# Mutating a minibinder against FlgN

The target was the FlgN protein from Hyphomicrobiales.

Target sequence: MNAMSRSANPAASRALTTCIGRLEELVDQESEALSHNQPIDLQEFNHRKSRALLELSRMARAVPAENISTDARIGIIRLREKLQRNQDLLKTHISAVQTVAGLIAKAMSDAESDGTYSVPLGARV

Starting minibinder: DFMLEKGLLETQTLLSLMKVDMNPGEVSEAEKRQLRRNIRALRRIKRALGMSDPADEEDDEEED

This is the structural model for those sequences.
Amino acid sequence: MNAMSRSANPAASRALTTCIGRLEELVDQESEALSHNQPIDLQEFNHRKSRALLELSRMARAVPAENISTDARIGIIRLREKLQRNQDLLKTHISAVQTVAGLIAKAMSDAESDGTYSVPLGARV
Amino acid sequence: DFMLEKGLLETQTLLSLMKVDMNPGEVSEAEKRQLRRNIRALRRIKRALGMSDPADEEDDEEED
């Protein structure tokens, strides 16, 4: 067994802590905008989250659980709480959009089934 | 709404990653499979948007 080689990689542990901190800030920014109906660039936030997901996945495999610092563990707990809030906000907004989309789809289906056309054929040109 | 749904999937995948990779001894096989499915789904969405990278070439559908 050679556990000493794992403890000699402090750069990976610092990179993990930095990634966690950046992700906390990103999630806070998105959640703040969602909760206050502020203008939000969802494509930009999604891009940043996707990059953070890949970086965090690689770093989590590179740093054994026993080598995760106390600061990183505290950040992970805090990040999970922020992600849960972000999840709830996103679900609320999605539900609202889906309700409206469903009402539109039903109205379109009802119009199609009664066979009514809204524009006379050939009357325009 | 698509961007909202993609964002939700990313948040859910981050939550799963925090559990799976930070507490590997306490995670069921079902939770590990869900994490892999979520990552694959995100890669497919990224490819559909024209944002491919080398990691997308590893995607495999054997679990479905």
């Amino acid at each position: 067994m050679n556990a000493m080689s794992r403890s000699a990689n402090p750069a990976a542990s610092r990179a993990l802590t930095t990634c966690i901190g950046r992700l906390e800030e990103l999630v806070d920014q998105e959640s703040e905008a969602l909760s206050h109906n502020q203008p939000i660039d969802l494509q930009e936030f999604n891009h940043r989250k996707s990059r953070a997901l890949l970086e965090l996945s690689r770093m989590a495999r590179a740093v054994p659980a026993e080598n995760i610092s106390t600061d990183a563990r505290i950040g992970i707990i805090r990040l999970r709480e922020k992600l849960q809030r972000n999840q709830d906000l996103l679900k609320t907004h999605i539900s609202a959009v889906q309700t409206v989309a469903g009402l539109i789809a039903k109205a379109m289906s009802d119009a199609e089934s009664d066979g009514t056309y809204s524009v006379p054929l050939g009357a325009r040109v | 709404d698509f961007m909202l749904e993609k964002g939700l999937l990313e948040t859910q995948t981050l939550l799963s990653l925090m559990k799976v990779d930070m507490n590997p001894g306490e995670v069921s096989e079902a939770e590990k499979r869900q994490l892999r499915r979520n990552i694959r789904a995100l890669r497919r969405i990224k490819r559909a948007l024209g944002m491919s990278d080398p990691a997308d070439e590893e995607d495999d559908e054997e679990e479905d």

All structures and outcomes here were computed rather than measured, so read every effect on binding as a prediction.

## Step 1: E5D and Q12A

Applied to the starting binder, E5D and Q12A were predicted to be detrimental to binding. In the binder's first helix, Glu5 had rested against target Ile94, and Gln12 had hydrogen-bonded to target Gln87. Both mutations shortened the side chain, and alanine cannot form that bond, but the variant could not be placed reliably. The starting design remained the template, the best design so far and the base for further mutations.

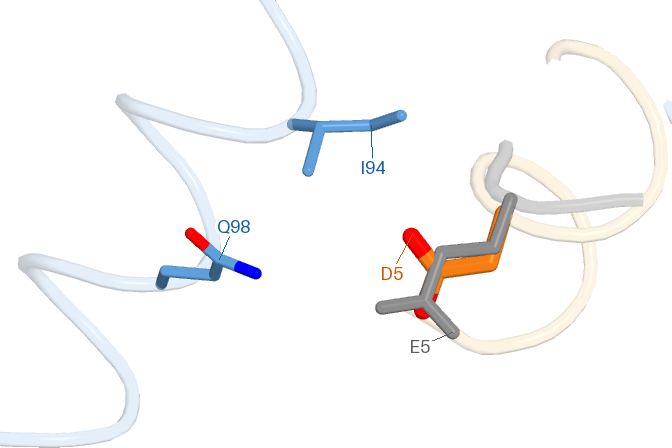
E5D, with the old side chain in gray, the new one in orange, and target Ile94 and Gln98 in blue. The close-ups each come from a single predicted structure, whose polar contacts are dashed; the text follows the consensus of the predictions, so the two can differ.

## Step 2: K6R and L15V

Relative to the template, K6R with L15V probably bound about the same. Binder Arg6 leaned on target Asn46, which lysine had only grazed, while binder Glu10 lost that contact. Binder Leu15 had touched target Arg80, Leu83 and Gln84, whereas the shorter valine reached only Leu83. Neither mutation was kept.

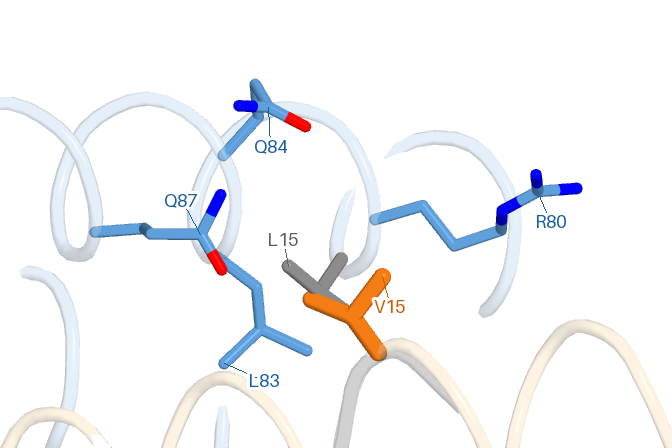
L15V beside target Arg80, Leu83, Gln84 and Gln87.

## Step 3: L14M and L15V

Next came L14M with L15V, and predicted affinity worsened. Binder Leu14 had nestled among target Leu23, Leu53 and Leu83, but the variant gave no dependable structure to compare. Since L15V had been tolerated alongside K6R, the longer, more flexible methionine was the likelier cause, although it was never tested alone. The template stood.

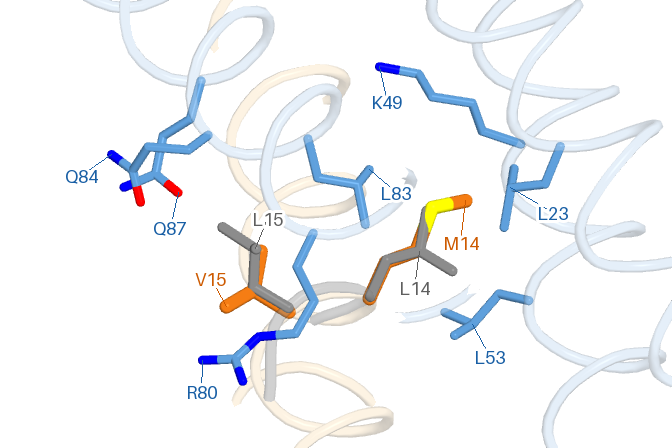
L14M and L15V among target Leu23, Leu53, Arg80, Leu83 and Gln84.

## Step 4: L4F and E5L

The variant carrying L4F and E5L was compared with the template, and its modeled binding was judged worse. Binder Leu4 had fitted against target Leu42, His93 and Ile94, with binder Glu5 sharing the Ile94 contact. Where the new side chains settled was uncertain, leaving the loss unexplained. Both were dropped.

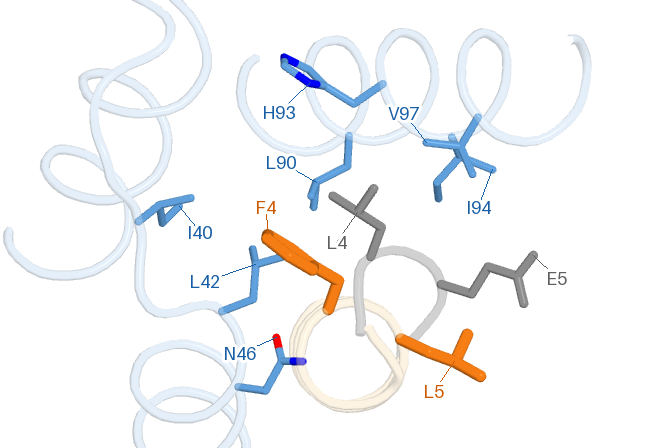
L4F and E5L overlaid on the template's pose, near target Leu42, His93 and Ile94.

## Step 5: Q12D

With Q12D in place, the binder was predicted to underperform the template. No trustworthy pose emerged, but aspartate is shorter than glutamine and lacks its hydrogen-bond donor, so it may have failed to engage target Gln87. Losing that bond would also fit the earlier result involving Q12A. The binder kept Gln12.

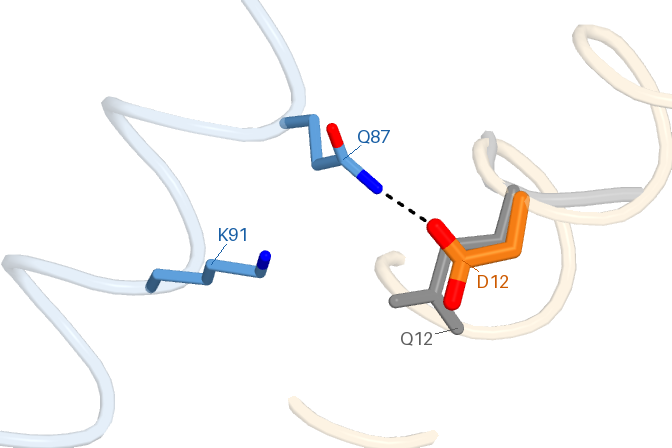
Q12D near target Gln87 and Lys91.

## Step 6: L4Y

Applied to the template, L4Y was predicted to be neutral for binding. The model left it unclear whether tyrosine preserved leucine's contacts with target Leu42, His93 and Ile94. Still, the result suggested that an aromatic ring at binder position 4 was not necessarily the trouble in step 4. Leucine stayed.

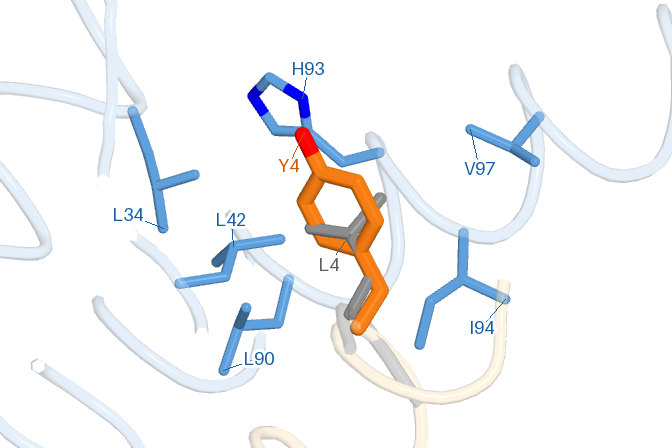
L4Y with target Leu42, Leu90, His93, Ile94 and Val97.

## Step 7: L8I and L17T

Relative to the template, L8I with L17T was expected to bind worse. Binder Leu8 had lain against target Gln87, Leu90, Lys91 and Ile94, and binder Leu17 against target Leu53, Leu56 and Ser57. Isoleucine's different branching or threonine's smaller, more polar side chain could have spoiled the fit, though the variant's placement was too uncertain to tell. Neither was retained.

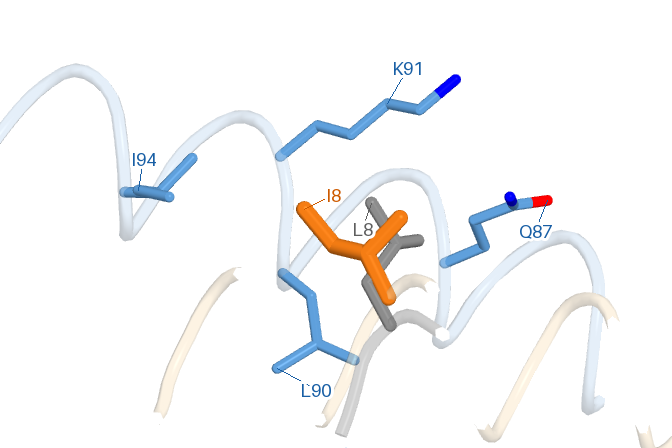
L8I beside target Gln87, Leu90, Lys91 and Ile94.

## Step 8: E10I and K46R

Next came E10I with K46R, and predicted affinity improved greatly. Binder Ile10 gave up glutamate's hydrogen bond to target Ser50 but still packed against Asn46, Lys49 and Ser50, perhaps sparing the cost of burying a charge.

On the binder's second helix, Lys46 had made no lasting target contact. Arginine, with its broad set of hydrogen-bond donors, bonded to target Ser50 and to His47, including its backbone. It also lay against target Arg51 despite their like charges. Elsewhere, binder Met22, Arg43 and Met51 picked up target Arg73, Leu54 and His47, respectively, while binder Asp21 lost target Ala60. The pair shared the credit, and this variant became the template.

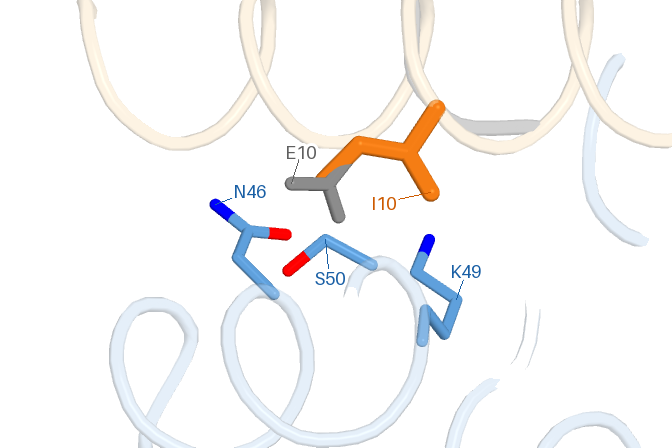
E10I beside target Asn46, Lys49 and Ser50.

## Step 9: I10Y and L15Y

The variant with I10Y and L15Y was weighed against the new template, and its computed binding was judged far worse. Binder Tyr10 added a contact with target Leu53 and a hydrogen bond to Ser50, while binder Tyr15 held target Arg80 and Leu83 but lost Gln84 and Gln87. Other contacts shifted along both helices, suggesting that the bulky rings changed how the binder sat. Both were discarded.

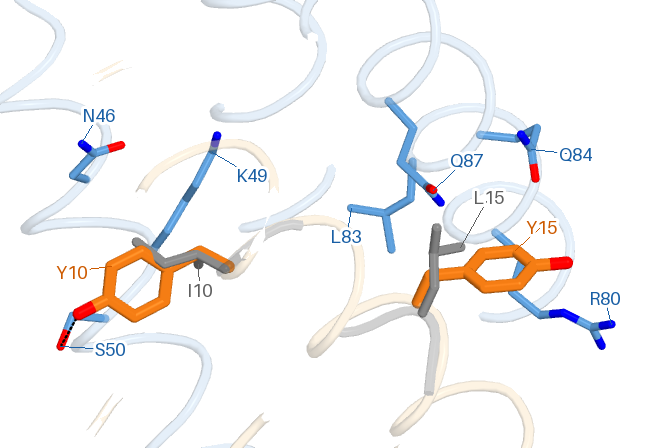
I10Y and L15Y with target Asn46, Lys49, Ser50, Arg80, Leu83 and Gln84.

## Step 10: G7A and R46A

With G7A and R46A in place, the binder was predicted to fall short of the template. Binder Ala7 touched target Leu90, but glycine's backbone hydrogen bond to target Lys49 disappeared. Binder Ala46 lost all of arginine's interactions with target His47, Ser50 and Arg51, and binder Asp53 lost its salt bridge to Arg51. This fitted a useful role for the arginine, although G7A may also have contributed. The template was unchanged.

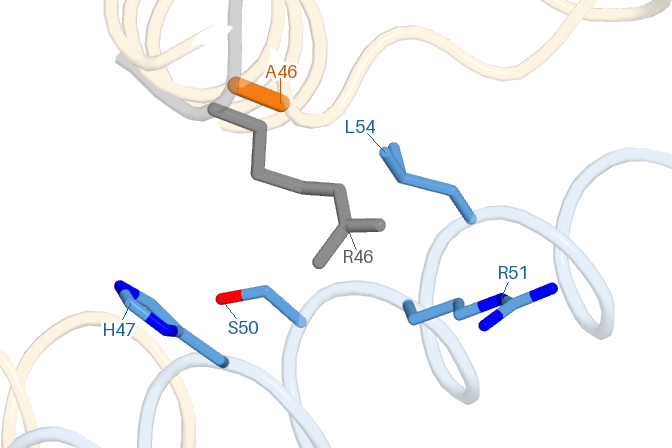
R46A opposite target His47, Ser50, Arg51 and Leu54.

## Step 11: K6F

Applied to the template, K6F was predicted to be beneficial for binding. Binder Lys6 had only brushed target Asn46, whereas phenylalanine packed against it. A flat, rigid ring plausibly covered the asparagine better than a flexible chain could. Although binder Leu8 lost touch with target Leu90, this variant became the template.

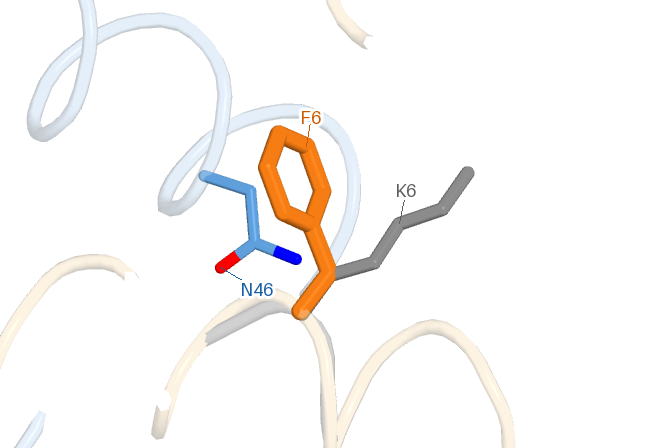
K6F next to target Asn46.

## Step 12: M51Y

Relative to the template, M51Y probably bound the same in the models. Met51, in a binder loop, had touched target Gln43 and His47. Tyrosine kept both and added a hydrogen bond to the Gln43 backbone, which may merely have replaced one with water. The mutation was not adopted.

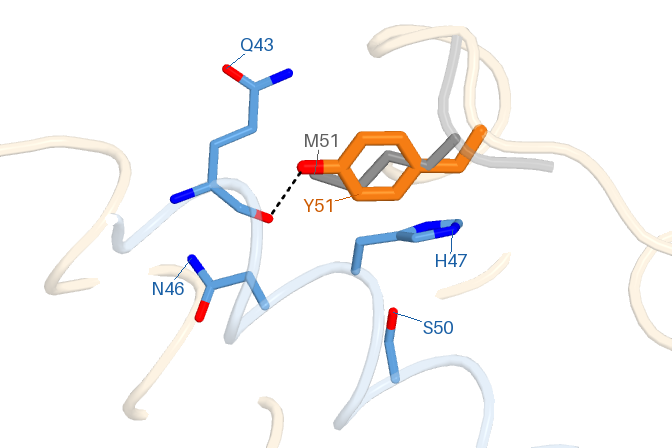
M51Y near target Gln43, Asn46, His47 and Ser50.

## Step 13: L17I and M22F

L17I and M22F went in together, and predicted affinity was maintained. Binder Ile17 kept target Leu56 and Ser57 and added Leu53. Binder Phe22 held on to target Ile76 while exchanging Arg73 for Leu16, Ala60 and Ile68. The wider hydrophobic contact brought no evident advantage, for reasons the structures did not reveal, and the template stood.

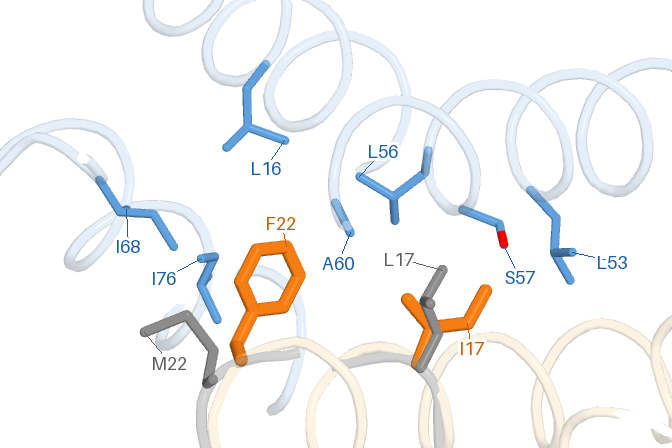
M22F and L17I among target Leu16, Leu53, Leu56, Ala60, Ile68 and Ile76.

## Step 14: M3E and F6L

The M3E and F6L variant was set against the template, and its modeled binding was judged equivalent. Binder Glu3 preserved methionine's packing with target Leu42 and Gln43 and its backbone hydrogen bond to Asn46, adding a side-chain bond to that asparagine. Binder Leu6 still covered target Asn46. Each mutation may have been harmless, or their effects may have canceled. Neither was carried forward.

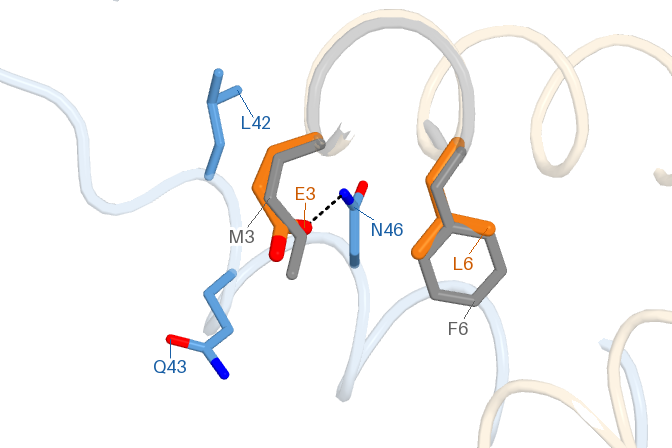
M3E and F6L beside target Leu42, Gln43 and Asn46.

## Step 15: M18F

With M18F in place, the binder appeared to match the template in predicted binding. Binder Met18 had contacted target Leu56, Ile76 and Arg80, and phenylalanine extended that reach to Leu79 and Leu83. This largely hydrophobic patch seemed to accept a ring without rewarding it, so methionine stayed.

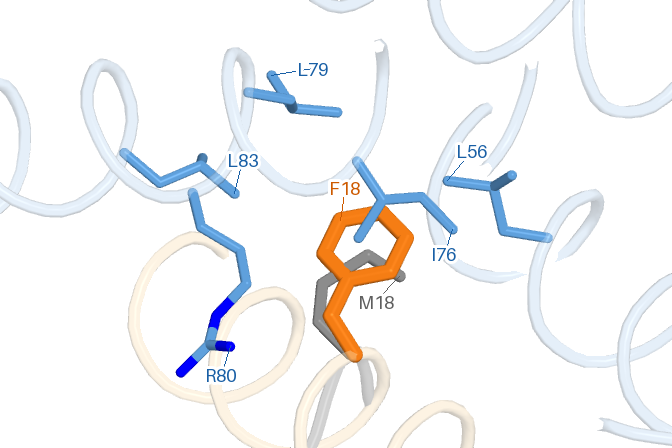
M18F among target Leu56, Ile76, Leu79, Arg80 and Leu83.

## Step 16: M18L and D21M

Applied together, M18L and D21M were predicted to benefit binding. Binder Leu18 kept target Ile76 and Arg80 and traded Leu56 for Leu79. Near the end of the first helix, binder Asp21 had touched only target Ala60, while methionine also reached Leu16, Leu56 and Ile68. Farther away, binder Asp59 gained a salt bridge to target Arg61.

Replacing a charge with a nonpolar chain beside so much hydrophobic surface was a plausible source of the gain, though neither mutation was tested alone. Both entered the template.

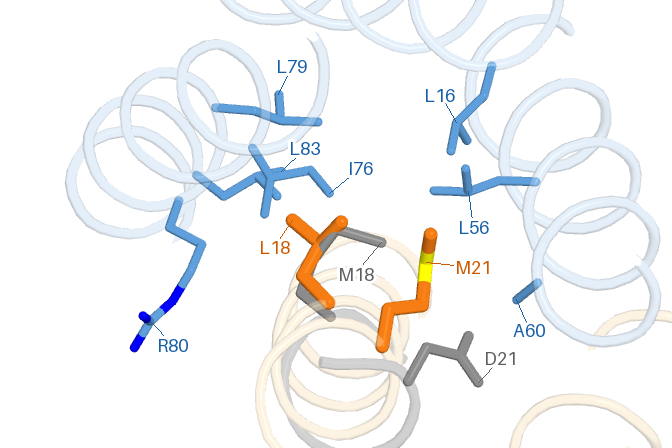
M18L and D21M with target Leu16, Leu56, Ala60, Ile76, Leu79 and Arg80.

## Step 17: D1W and M21F

Relative to the template, D1W with M21F was expected to bind far worse. Binder Trp1 rested on target Val97, which aspartate had scarcely reached. Binder Phe21 lost target Leu56 and picked up Ala65 and Ile76, while binder Pro24 came away from Ala65. The rigid ring may have fitted less well than methionine, but the tryptophan could also have been responsible. Both were dropped.

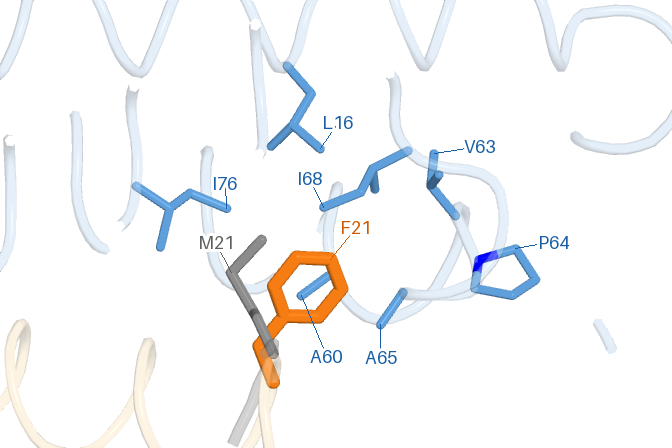
M21F among target Leu16, Ala60, Ala65, Ile68 and Ile76.

## Step 18: D1S

D1S followed, and predicted affinity held steady. Like aspartate, serine at the binder's N-terminus only skimmed target Val97, so there was probably little interaction to gain or lose. The template kept Asp1.

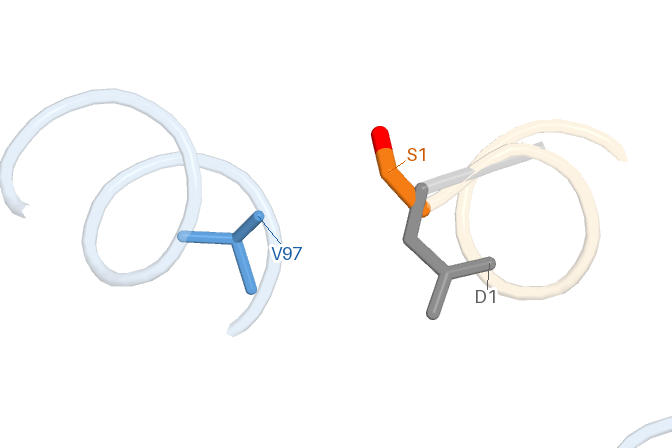
D1S near target Val97.

## Step 19: L14V

The L14V variant was compared with the template, and its computed binding was judged equivalent. Although smaller, valine preserved leucine's contacts with target Leu23, Leu53 and Leu83, suggesting that either branched hydrophobic side chain suited this cluster. The template kept Leu14.

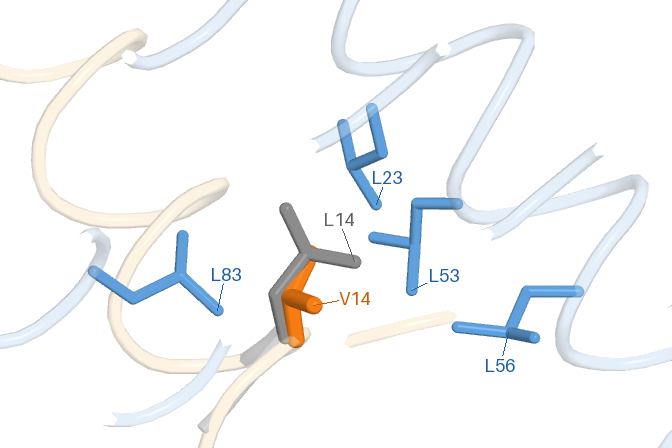
L14V among target Leu23, Leu53, Leu56 and Leu83.

## The design with K6F, E10I, M18L, D21M and K46R

The best design overall was the template from step 16. It had a confidently modeled interface and was predicted to bind far better than the starting design.

Final sequence: DFMLEFGLLITQTLLSLLKVMMNPGEVSEAEKRQLRRNIRALRRIRRALGMSDPADEEDDEEED

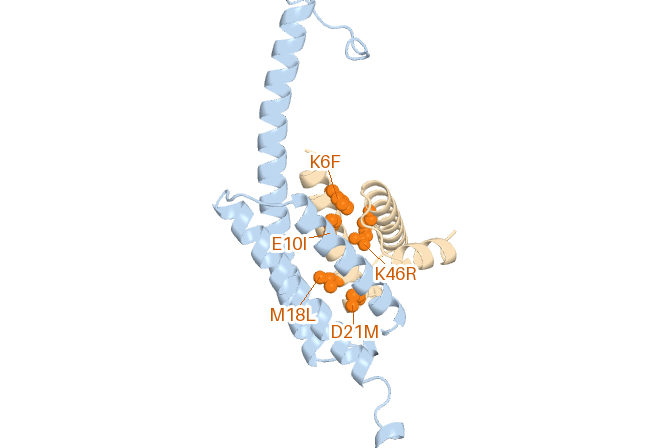
The final complex, with the target in pale blue, the binder in pale orange, and the side chains changed from the start as orange spheres.

## What FlgN wants from a binder

The predictions favored a long hydrophobic face on the binder's first helix. Binder Leu4 and Leu8 covered the area around target Ile94, and Leu14 and Leu15 met target Leu83. Binder Leu17, Leu18, Met21 and Met22 continued across target Leu56, Ile76 and their neighbors. The preferred additions were phenylalanine at position 6, leucine at 18 paired with methionine at 21, and isoleucine at 10 paired with arginine at 46. Both pairs replaced an acidic interface residue with a nonpolar one.

The favored polar side chains had specific partners. Binder Thr11 hydrogen-bonded to target Lys49 and Asn86, binder Gln12 to target Gln87, and binder Arg46 to target His47 and Ser50. Binder Asp59 formed salt bridges with target Arg58 and Arg61.

The models argued against shortening binder Gln12 and, most strongly, against the aromatic pairs I10Y with L15Y and D1W with M21F. They also disfavored G7A with R46A, L8I with L17T, L14M with L15V, and L4F with E5L. Rings at binder positions 18, 22 and 51 added contacts without improving predicted binding, so the predictions favored matching each side chain's shape and polarity to its patch of FlgN over simply adding bulk.